Edits to a nanobody against UPF0235 protein A2Z35_02180

The target is UPF0235 protein A2Z35_02180 from Actinobacteria bacterium RBG_19FT_COMBO_36_27.

Target sequence: MKTENVKLIITPNSAVSGVYGTYKDRIKIKLNSIPEKGRANKELIKFISNKTGVPRKNIKIIAGEKSIYKEISINHDKDLDLTSKLLSD

Starting nanobody, numbered sequentially along the chain: QVQLQESGGGLVEAGGSLRLSCLGSGLTDDNYARGWFRQAPGKEREFVASILMGYSNTNYADSVKGRFTISRDNAKNTVYLQMSSLKPEDTAVYYCAGDHILEWSVWGQGTQVTVSS

The predicted pose of the binder on its target:
């Protein structure tokens, strides 16, 4: 098991959840969610889990819970760099 | 300054195919997404597809999955939309766009696609 920390910039109200680039040292993710009541955070964890194959319980927001500038912790045993996985299909 | 120019629109019969091209000039940052949107008369502009320049990441609206393919040629700073199995409801002006920082802020002039029944 290893832990990877990933810095993100997150916006809601996208027609399609996905990775839309990078900005500085952050991966830019847009989410198909309403910008209210922490729905974006739940959708973010779901999106990361689906994209990486890592269970949701192993994905935690460790900084920026109420900010578009977030950092997440991913605990996993995959052979891949999960940052690279997010930037690919 | 980034400029985008669409081409390849036209009239096609239902079931047919078209390939749209989007030529860019200015910014060549491989970290930006390029995408296609469309707007039918009386409707709001809607997302169609996007590709992350410099990587392999793509996104598609559900309405076009399996029928449309977005691709890129970075040497030509060009993005393509291959449209297959076209339906009359695909009739729209198709816009190429570039996503900058937090929003789609660079837009082409649009190319008309008309699908006849």
């Amino acid at each position: 098991m290893k832990t990877e920390n990933v810095k993100l910039i997150i916006t809601p109200n996208s027609a399609v959840s996905g990775v839309y680039g990078t900005y500085k040292d952050r991966i830019k993710i847009k989410l198909n969610s309403i910008p209210e009541k922490g729905r974006a955070n739940k959708e973010l964890i779901k999106f990361i889990s689906n994209k990486t194959g890592v269970p949701r319980k192993n994905i935690k927001i460790i900084a920026g819970e109420k900010s578009i500038y977030k950092e997440i912790s991913i605990n996993h045993d995959k052979d891949l760099d999960l940052t690279s996985k997010l930037l690919s299909d | 300054q980034v400029q985008l120019q669409e081409s390849g629109g036209g009239l096609v019969e239902a079931g047919g195919s078209l390939r749209l091209s989007c030529l860019g000039s200015g910014l060549t940052d491989d970290n930006y997404a390029r995408g296609w949107f469309r707007q039918a008369p009386g409707k709001e502009r809607e997302f169609v597809a996007s590709i992350l320049m410099g990587y392999s990441n793509t996104n598609y609206a559900d309405s076009v999955k399996g029928r449309f393919t977005i691709s890129r040629d970075n040497a030509k700073n060009t993005v393509y939309l291959q449209m297959s199995s076209l339906k009359p409801e695909d009739t729209a002006v198709y816009y190429c766009a570039g996503d900058h920082i937090l929003e789609w802020s660079v837009w082409g002039q649009g190319t008309q696609v008309t699908v006849s029944s």

All structures and effects on binding are computed estimates, not measurements.

Trial 1. Changing I to F at position 101, in CDR3, is predicted to weaken binding greatly. Binder I101 rests against target Y23 and hydrogen-bonds through its backbone to target K28. The variant has no reliably modelled binding position, so its contacts cannot explain the loss, and the starting design is retained.

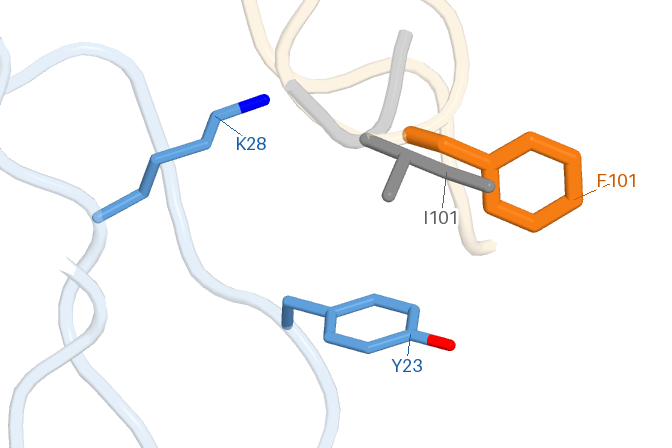
I to F at position 101, laid onto the earlier pose near target Y23 and K28, with the old side chain gray, the new one orange and target residues blue. In every panel, a dashed line is a polar contact in that particular model; a bond that most other predictions lack is treated as absent in the text.

Trial 2. With N to V at position 57, in CDR2, the modelled interaction gets much stronger. Binder N57 hydrogen-bonds to the backbone of target L86 and S88 and touches S88. Valine gives up those bonds but packs against both L87 and S88, while framework F47 gains contact with target A15. The end of this target helix appears to suit a small nonpolar side chain better than an amide. V57 is carried forward.

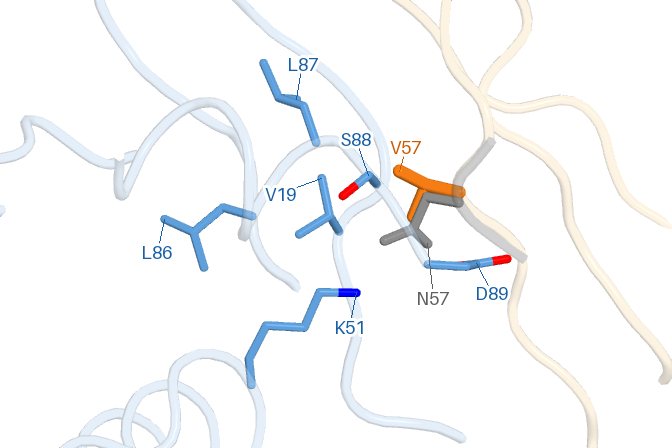
N to V at position 57, with target V19, K51 and L86 to D89.

Trial 3. The edit S to P at position 56, also in CDR2, is expected to enhance affinity. Proline keeps the backbone hydrogen bond that serine makes with target D89 and adds packing against S88. Elsewhere, binder L52 gains contact with target V19 and Y20, although binder A33 loses a backbone bond to Y20 and F47 leaves A15. The rigid ring may hold the loop in a suitable shape. P56 is kept.

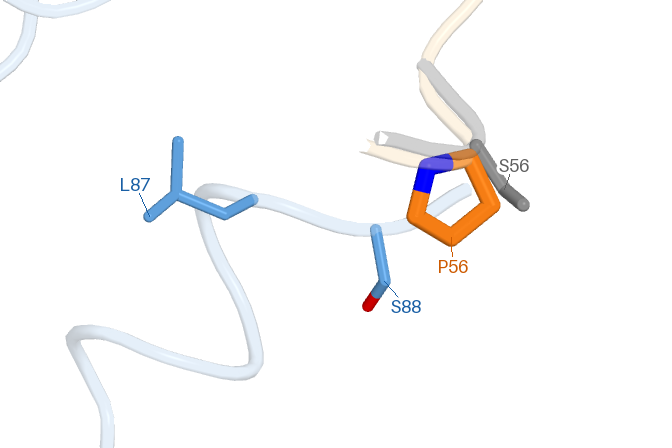
S to P at position 56, with target L87 and S88.

Trial 4. R to M at position 34 in CDR1, P to S at position 56 and V to S at position 57 together rank much worse. Neither residue at 34 has a lasting target contact. Binder S56 still bonds to target D89 but lacks proline's packing on S88, undoing trial 3. Binder S57 gains a backbone bond with target L87 but lacks valine's contact with V19. Reduced nonpolar packing is a plausible cause, though the blame cannot be divided among the edits. None is kept.

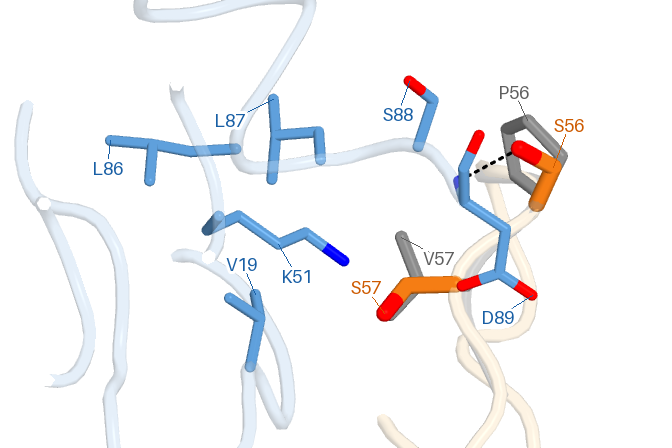
V to S at position 57 and P to S at position 56, with target V19, K51 and L86 to D89.

Trial 5. N to Q at position 31, in CDR1, leaves predicted affinity about the same. Binder N31 hydrogen-bonds to target T22 through both backbone and side chain, whereas the longer glutamine only grazes it. Binder V57 also loses contact with target V19. The contacts do not explain why these losses cost so little. N31 stays.

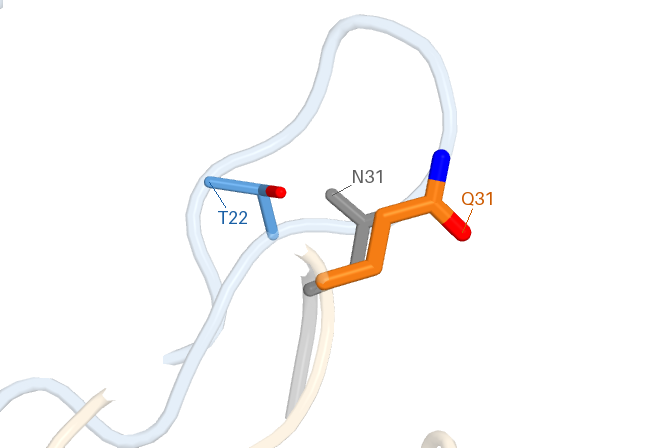
N to Q at position 31, with target T22.

Trial 6. Predicted affinity is much lower after Y to W at position 32 in CDR1, P to I at position 56 and L to F at position 102 in CDR3. Binder W32 loses tyrosine's faint contact with target Y20, and I56 keeps the bond to D89 but not the packing on S88. Binder L102 packs against target I9 and I68 and makes a backbone bond to K30, while F102 holds no stable contact. Binder E103 gains contact with K30, but N31, A33 and I101 all lose interactions. No single edit can be blamed, and all are dropped.

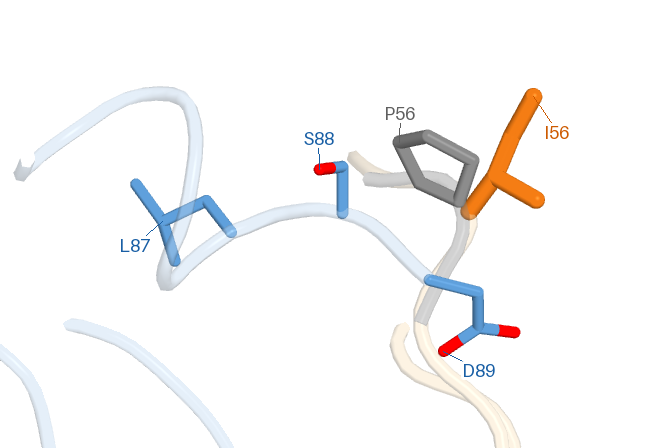
P to I at position 56, with target L87, S88 and D89.

Trial 7. With H to Q at position 100, in CDR3, the design ranks about level with the best design so far. Both residues merely brush target K28, which probably explains why one polar side chain serves as well as the other. H100 is retained.

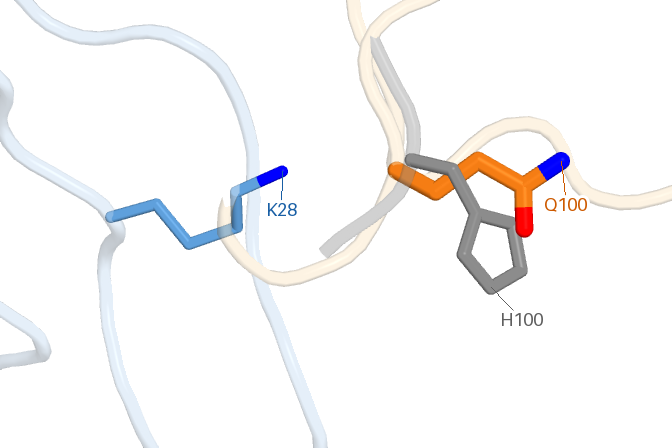
H to Q at position 100, with target K28.

Trial 8. W to L at position 104, in CDR3, is expected to reduce affinity sharply. Binder W104 lies against target Y20, and with leucine the nanobody cannot be placed with confidence. The smaller side chain presumably cannot replace the broad aromatic surface that tryptophan offers this tyrosine. W104 stays.

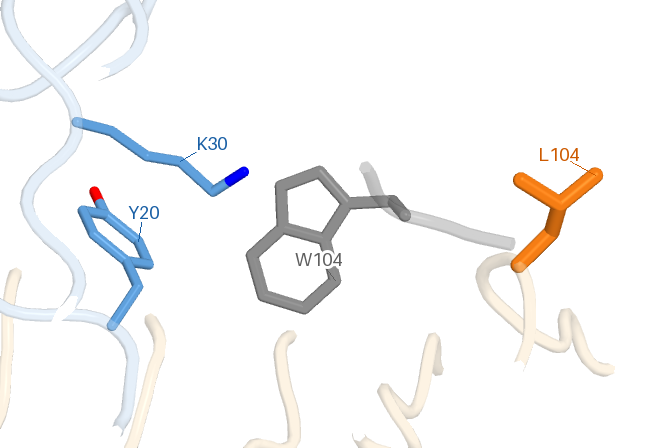
W to L at position 104, laid onto the earlier pose, with target Y20 and K30.

Trial 9. The modelled interaction gets much weaker with P to T at position 56. Threonine only skims target L87, S88 and D89, losing proline's packing and backbone bond. Binder N31 also loses a hydrogen bond to target T22, and L52 its contact with V19. Serine, isoleucine and threonine have all lacked the S88 packing, which suggests that proline's ring shape matters here. P56 remains.

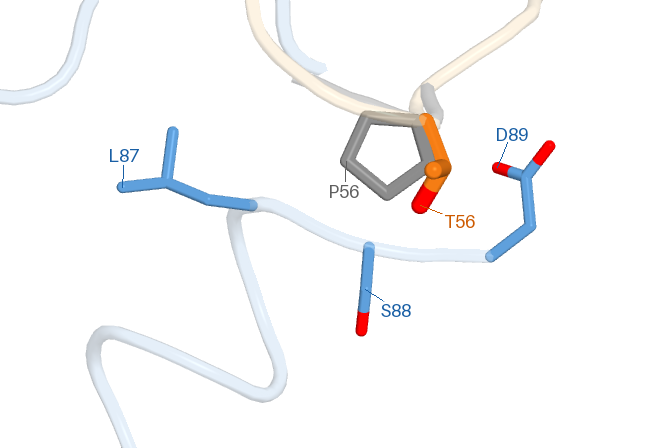
P to T at position 56, with target L87, S88 and D89.

Trial 10. I to F at position 101, now on a design carrying P56 and V57, is predicted to strengthen binding. Phenylalanine preserves the contact with target Y23 and the backbone bond to K28, and its larger ring also reaches I9. Binder L102 gains target T11, while L52 loses V19. The contrast with trial 1 suggests that the improved CDR2 contacts steady the complex enough to accommodate the ring. F101 joins the best design so far.

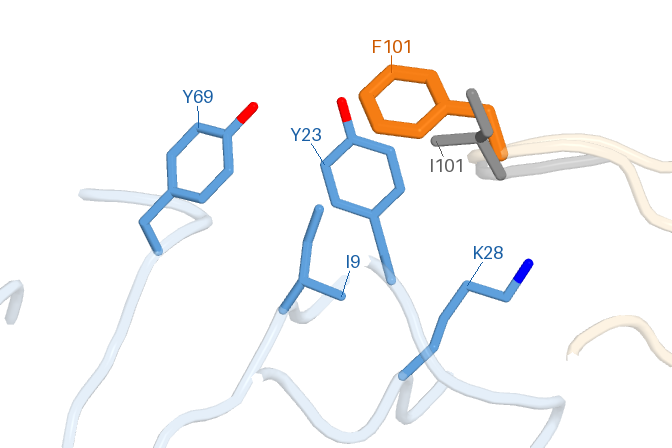
I to F at position 101, with target I9, Y23, K28 and Y69.

Trial 11. L to F at position 52, in CDR2, ranks far worse. Binder L52 sits against target Y20 and G21, and the variant yields no trustworthy arrangement of the two chains. A rigid ring may be too bulky so close to the target strand. The edit is discarded.

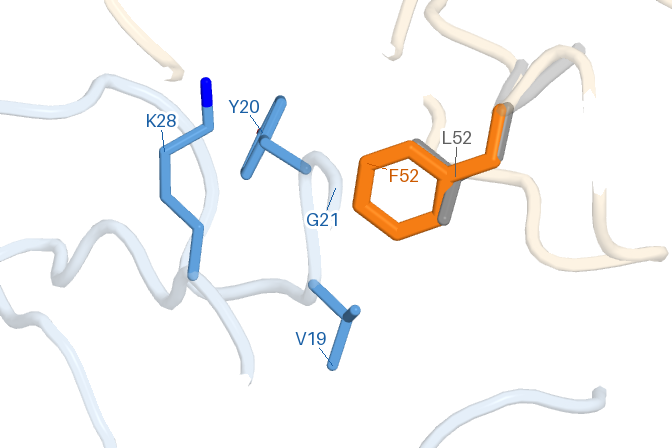
L to F at position 52, laid onto the earlier pose, with target V19, Y20, G21 and K28.

Trial 12. When N to Q at position 31 is repeated, predicted affinity is far lower. Asparagine's hydrogen bonds to target T22 give way to a complex too uncertain to interpret. Only F101 distinguishes this design from the one in trial 5, so the effect at 31 appears to depend on CDR3. N31 is retained.

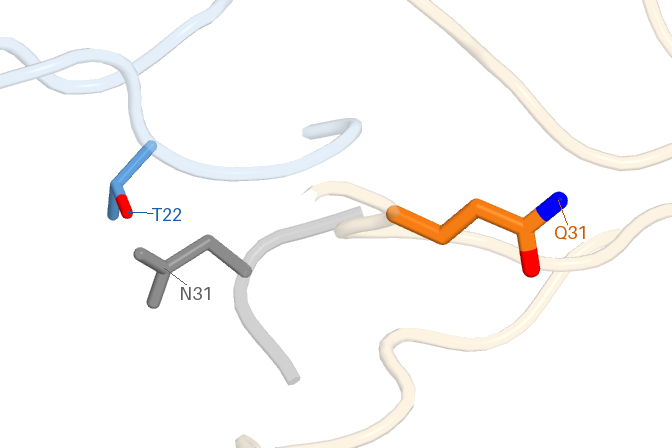
N to Q at position 31, laid onto the earlier pose, with target T22.

Trial 13. L to A at position 52 is predicted to weaken binding severely. Alanine removes most of the side chain that covers target Y20 and G21, and no dependable binding position emerges. With both a larger and a smaller residue faring poorly, leucine seems to be the right size in this setting, and it stays.

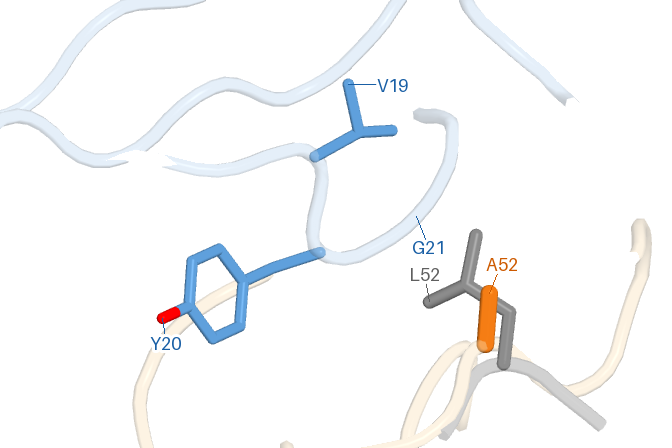
L to A at position 52, laid onto the earlier pose, with target V19, Y20 and G21.

Trial 14. Changing T to I at position 58, in CDR2, is expected to reduce affinity greatly. Binder T58 hydrogen-bonds to target D89 through its backbone and side chain. Isoleucine has no hydroxyl to offer this acidic residue, which may be why the modelled placement becomes unreliable. T58 is kept.

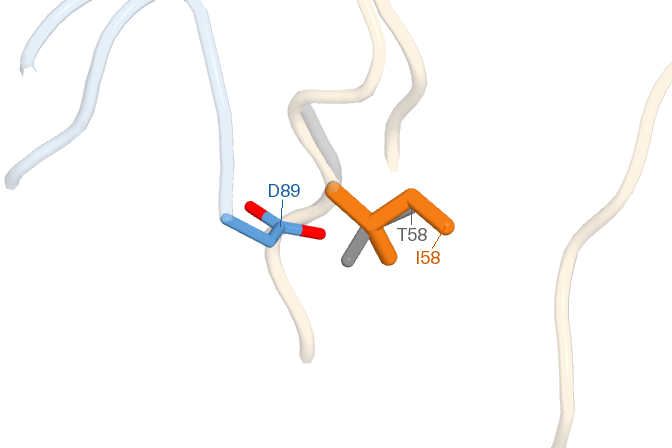
T to I at position 58, laid onto the earlier pose, with target D89.

Trial 15. With N to Q at position 31, R to I at position 34 and L to A at position 52, the modelled interaction gets stronger. Binder Q31 lacks asparagine's backbone bond to target T22 but keeps a hydrogen bond to it, packs against T22 and Y23, and bonds to K28 and the backbone of K24. Binder A52 has only marginal contact with target Y20 and G21, and I34, like arginine, has no persistent contact. Backbone bonding to K28 passes from binder F101 to D99 and H100, and W104 gains packing on target K30.

Q31 and A52 each rank far worse alone on the same design, so the gain depends on their combination or on I34, which is never tested alone. The edits may let the loops settle differently against the target. All three are carried forward.

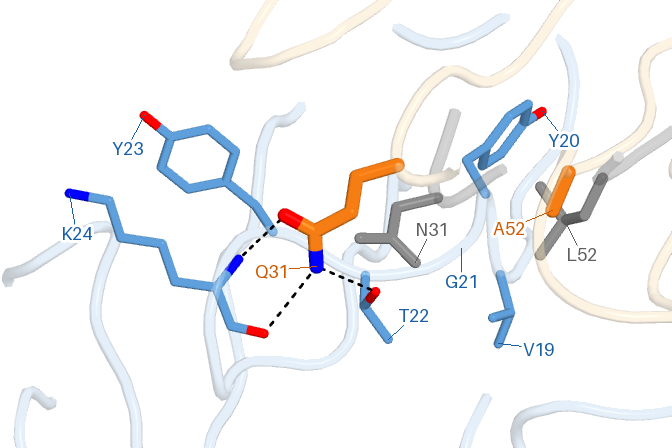
N to Q at position 31 and L to A at position 52, with target V19 to K24.

Trial 16. Predicted affinity is much lower with L to Y at position 102. Leucine packs against target I9, T11 and I68 and makes a backbone bond to K30, and tyrosine sustains none of this. The nanobody shifts, and binder Q31, A33 and P56 lose packing on target T22, Y20 and S88, respectively. Phenylalanine also loses contact here in trial 6, suggesting that this patch accommodates aromatic rings poorly. L102 stays.

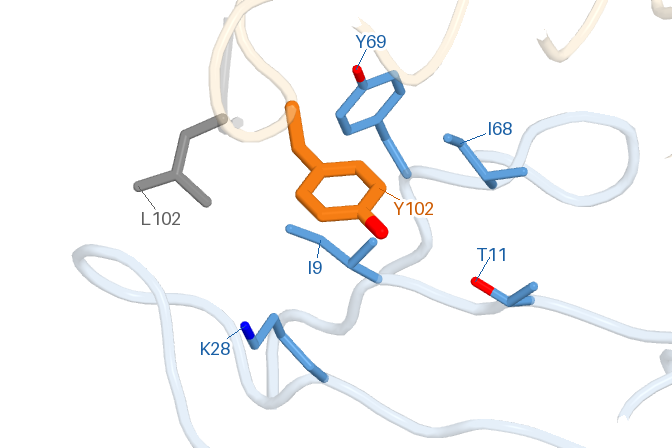
L to Y at position 102, with the old binder laid onto the new pose and target I9, T11, K28, I68 and Y69 shown.

Trial 17. The variant with V to K at position 57 ranks worse. Lysine maintains the packing against target V19, L87 and S88 and adds a salt bridge to D89, but brings its positive charge near target K51. Repulsion, and perhaps the cost of partly burying a charge, seems to outweigh the new bridge. V57 is retained.

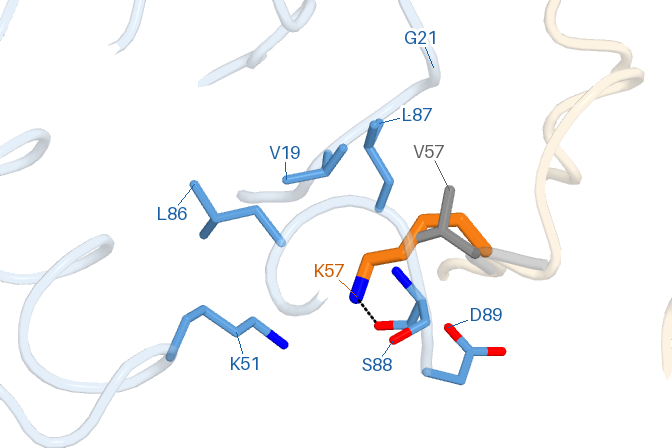
V to K at position 57, with target V19, G21, K51 and L86 to D89.

Trial 18. A to I at position 33 in CDR1, L to T at position 102 and W to R at position 104 are together predicted to weaken binding greatly. The original residues all provide packing: A33 on target Y20, L102 on I9, T11 and I68, and W104 on Y20 and K30. The variant has no credible modelled placement. Isoleucine may crowd Y20, threonine offers less nonpolar surface, and arginine could repel K30, but these effects cannot be separated. The edits are dropped.

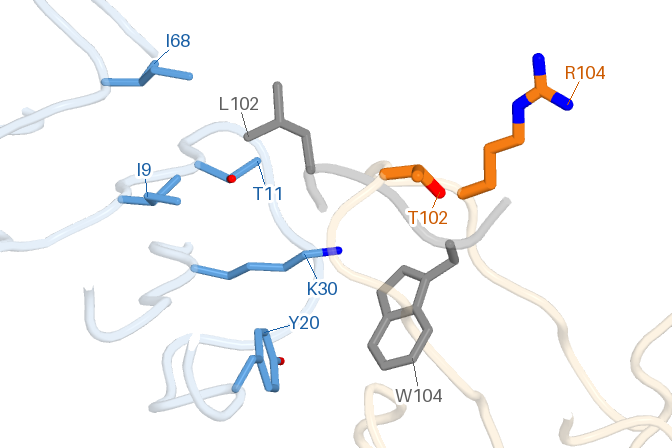
L to T at position 102 and W to R at position 104, with target I9, T11, Y20, K30 and I68.

The best design overall comes from trial 15 and carries Q31, I34, A52, P56, V57 and F101. It ranks far better than the start, and its interface is predicted with confidence.

Final sequence: QVQLQESGGGLVEAGGSLRLSCLGSGLTDDQYAIGWFRQAPGKEREFVASIAMGYPVTNYADSVKGRFTISRDNAKNTVYLQMSSLKPEDTAVYYCAGDHFLEWSVWGQGTQVTVSS

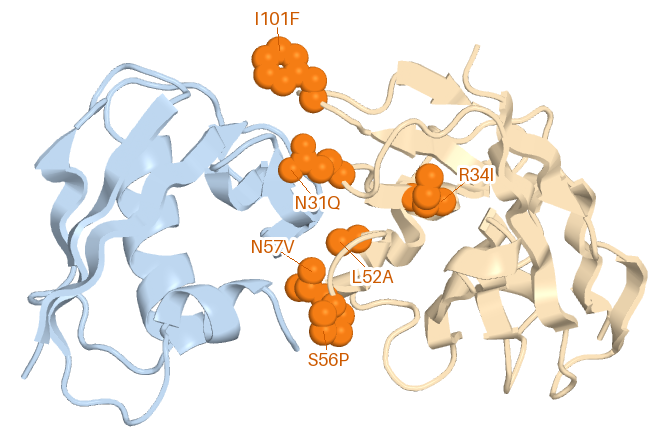
The final complex, with the target pale blue, the binder pale orange and side chains that differ from the start shown as orange spheres.

The predictions favor a binder that surrounds target Y20, here with A33, F47, S50, N59 and the large aromatic W104. At the end of the target chain, L87 to D89, they favor proline at binder position 56, a small nonpolar residue at 57 and a hydroxyl at 58. In CDR3, D99 supplies a negative charge for target K28 and K30, leucine at 102 fits I9, T11 and I68, and phenylalanine at 101 spans I9 and Y23 once P56 and V57 are present. Glutamine at 31 engages target T22 to K24, but is favored only together with I34 and A52.

The predictions argue against positive charge at binder position 57, aromatic rings at 52 or 102, and the loss of P56, T58 or W104. Positions 31, 52 and 101 are best judged in context, since the same edit there can rank better or worse depending on the rest of the nanobody.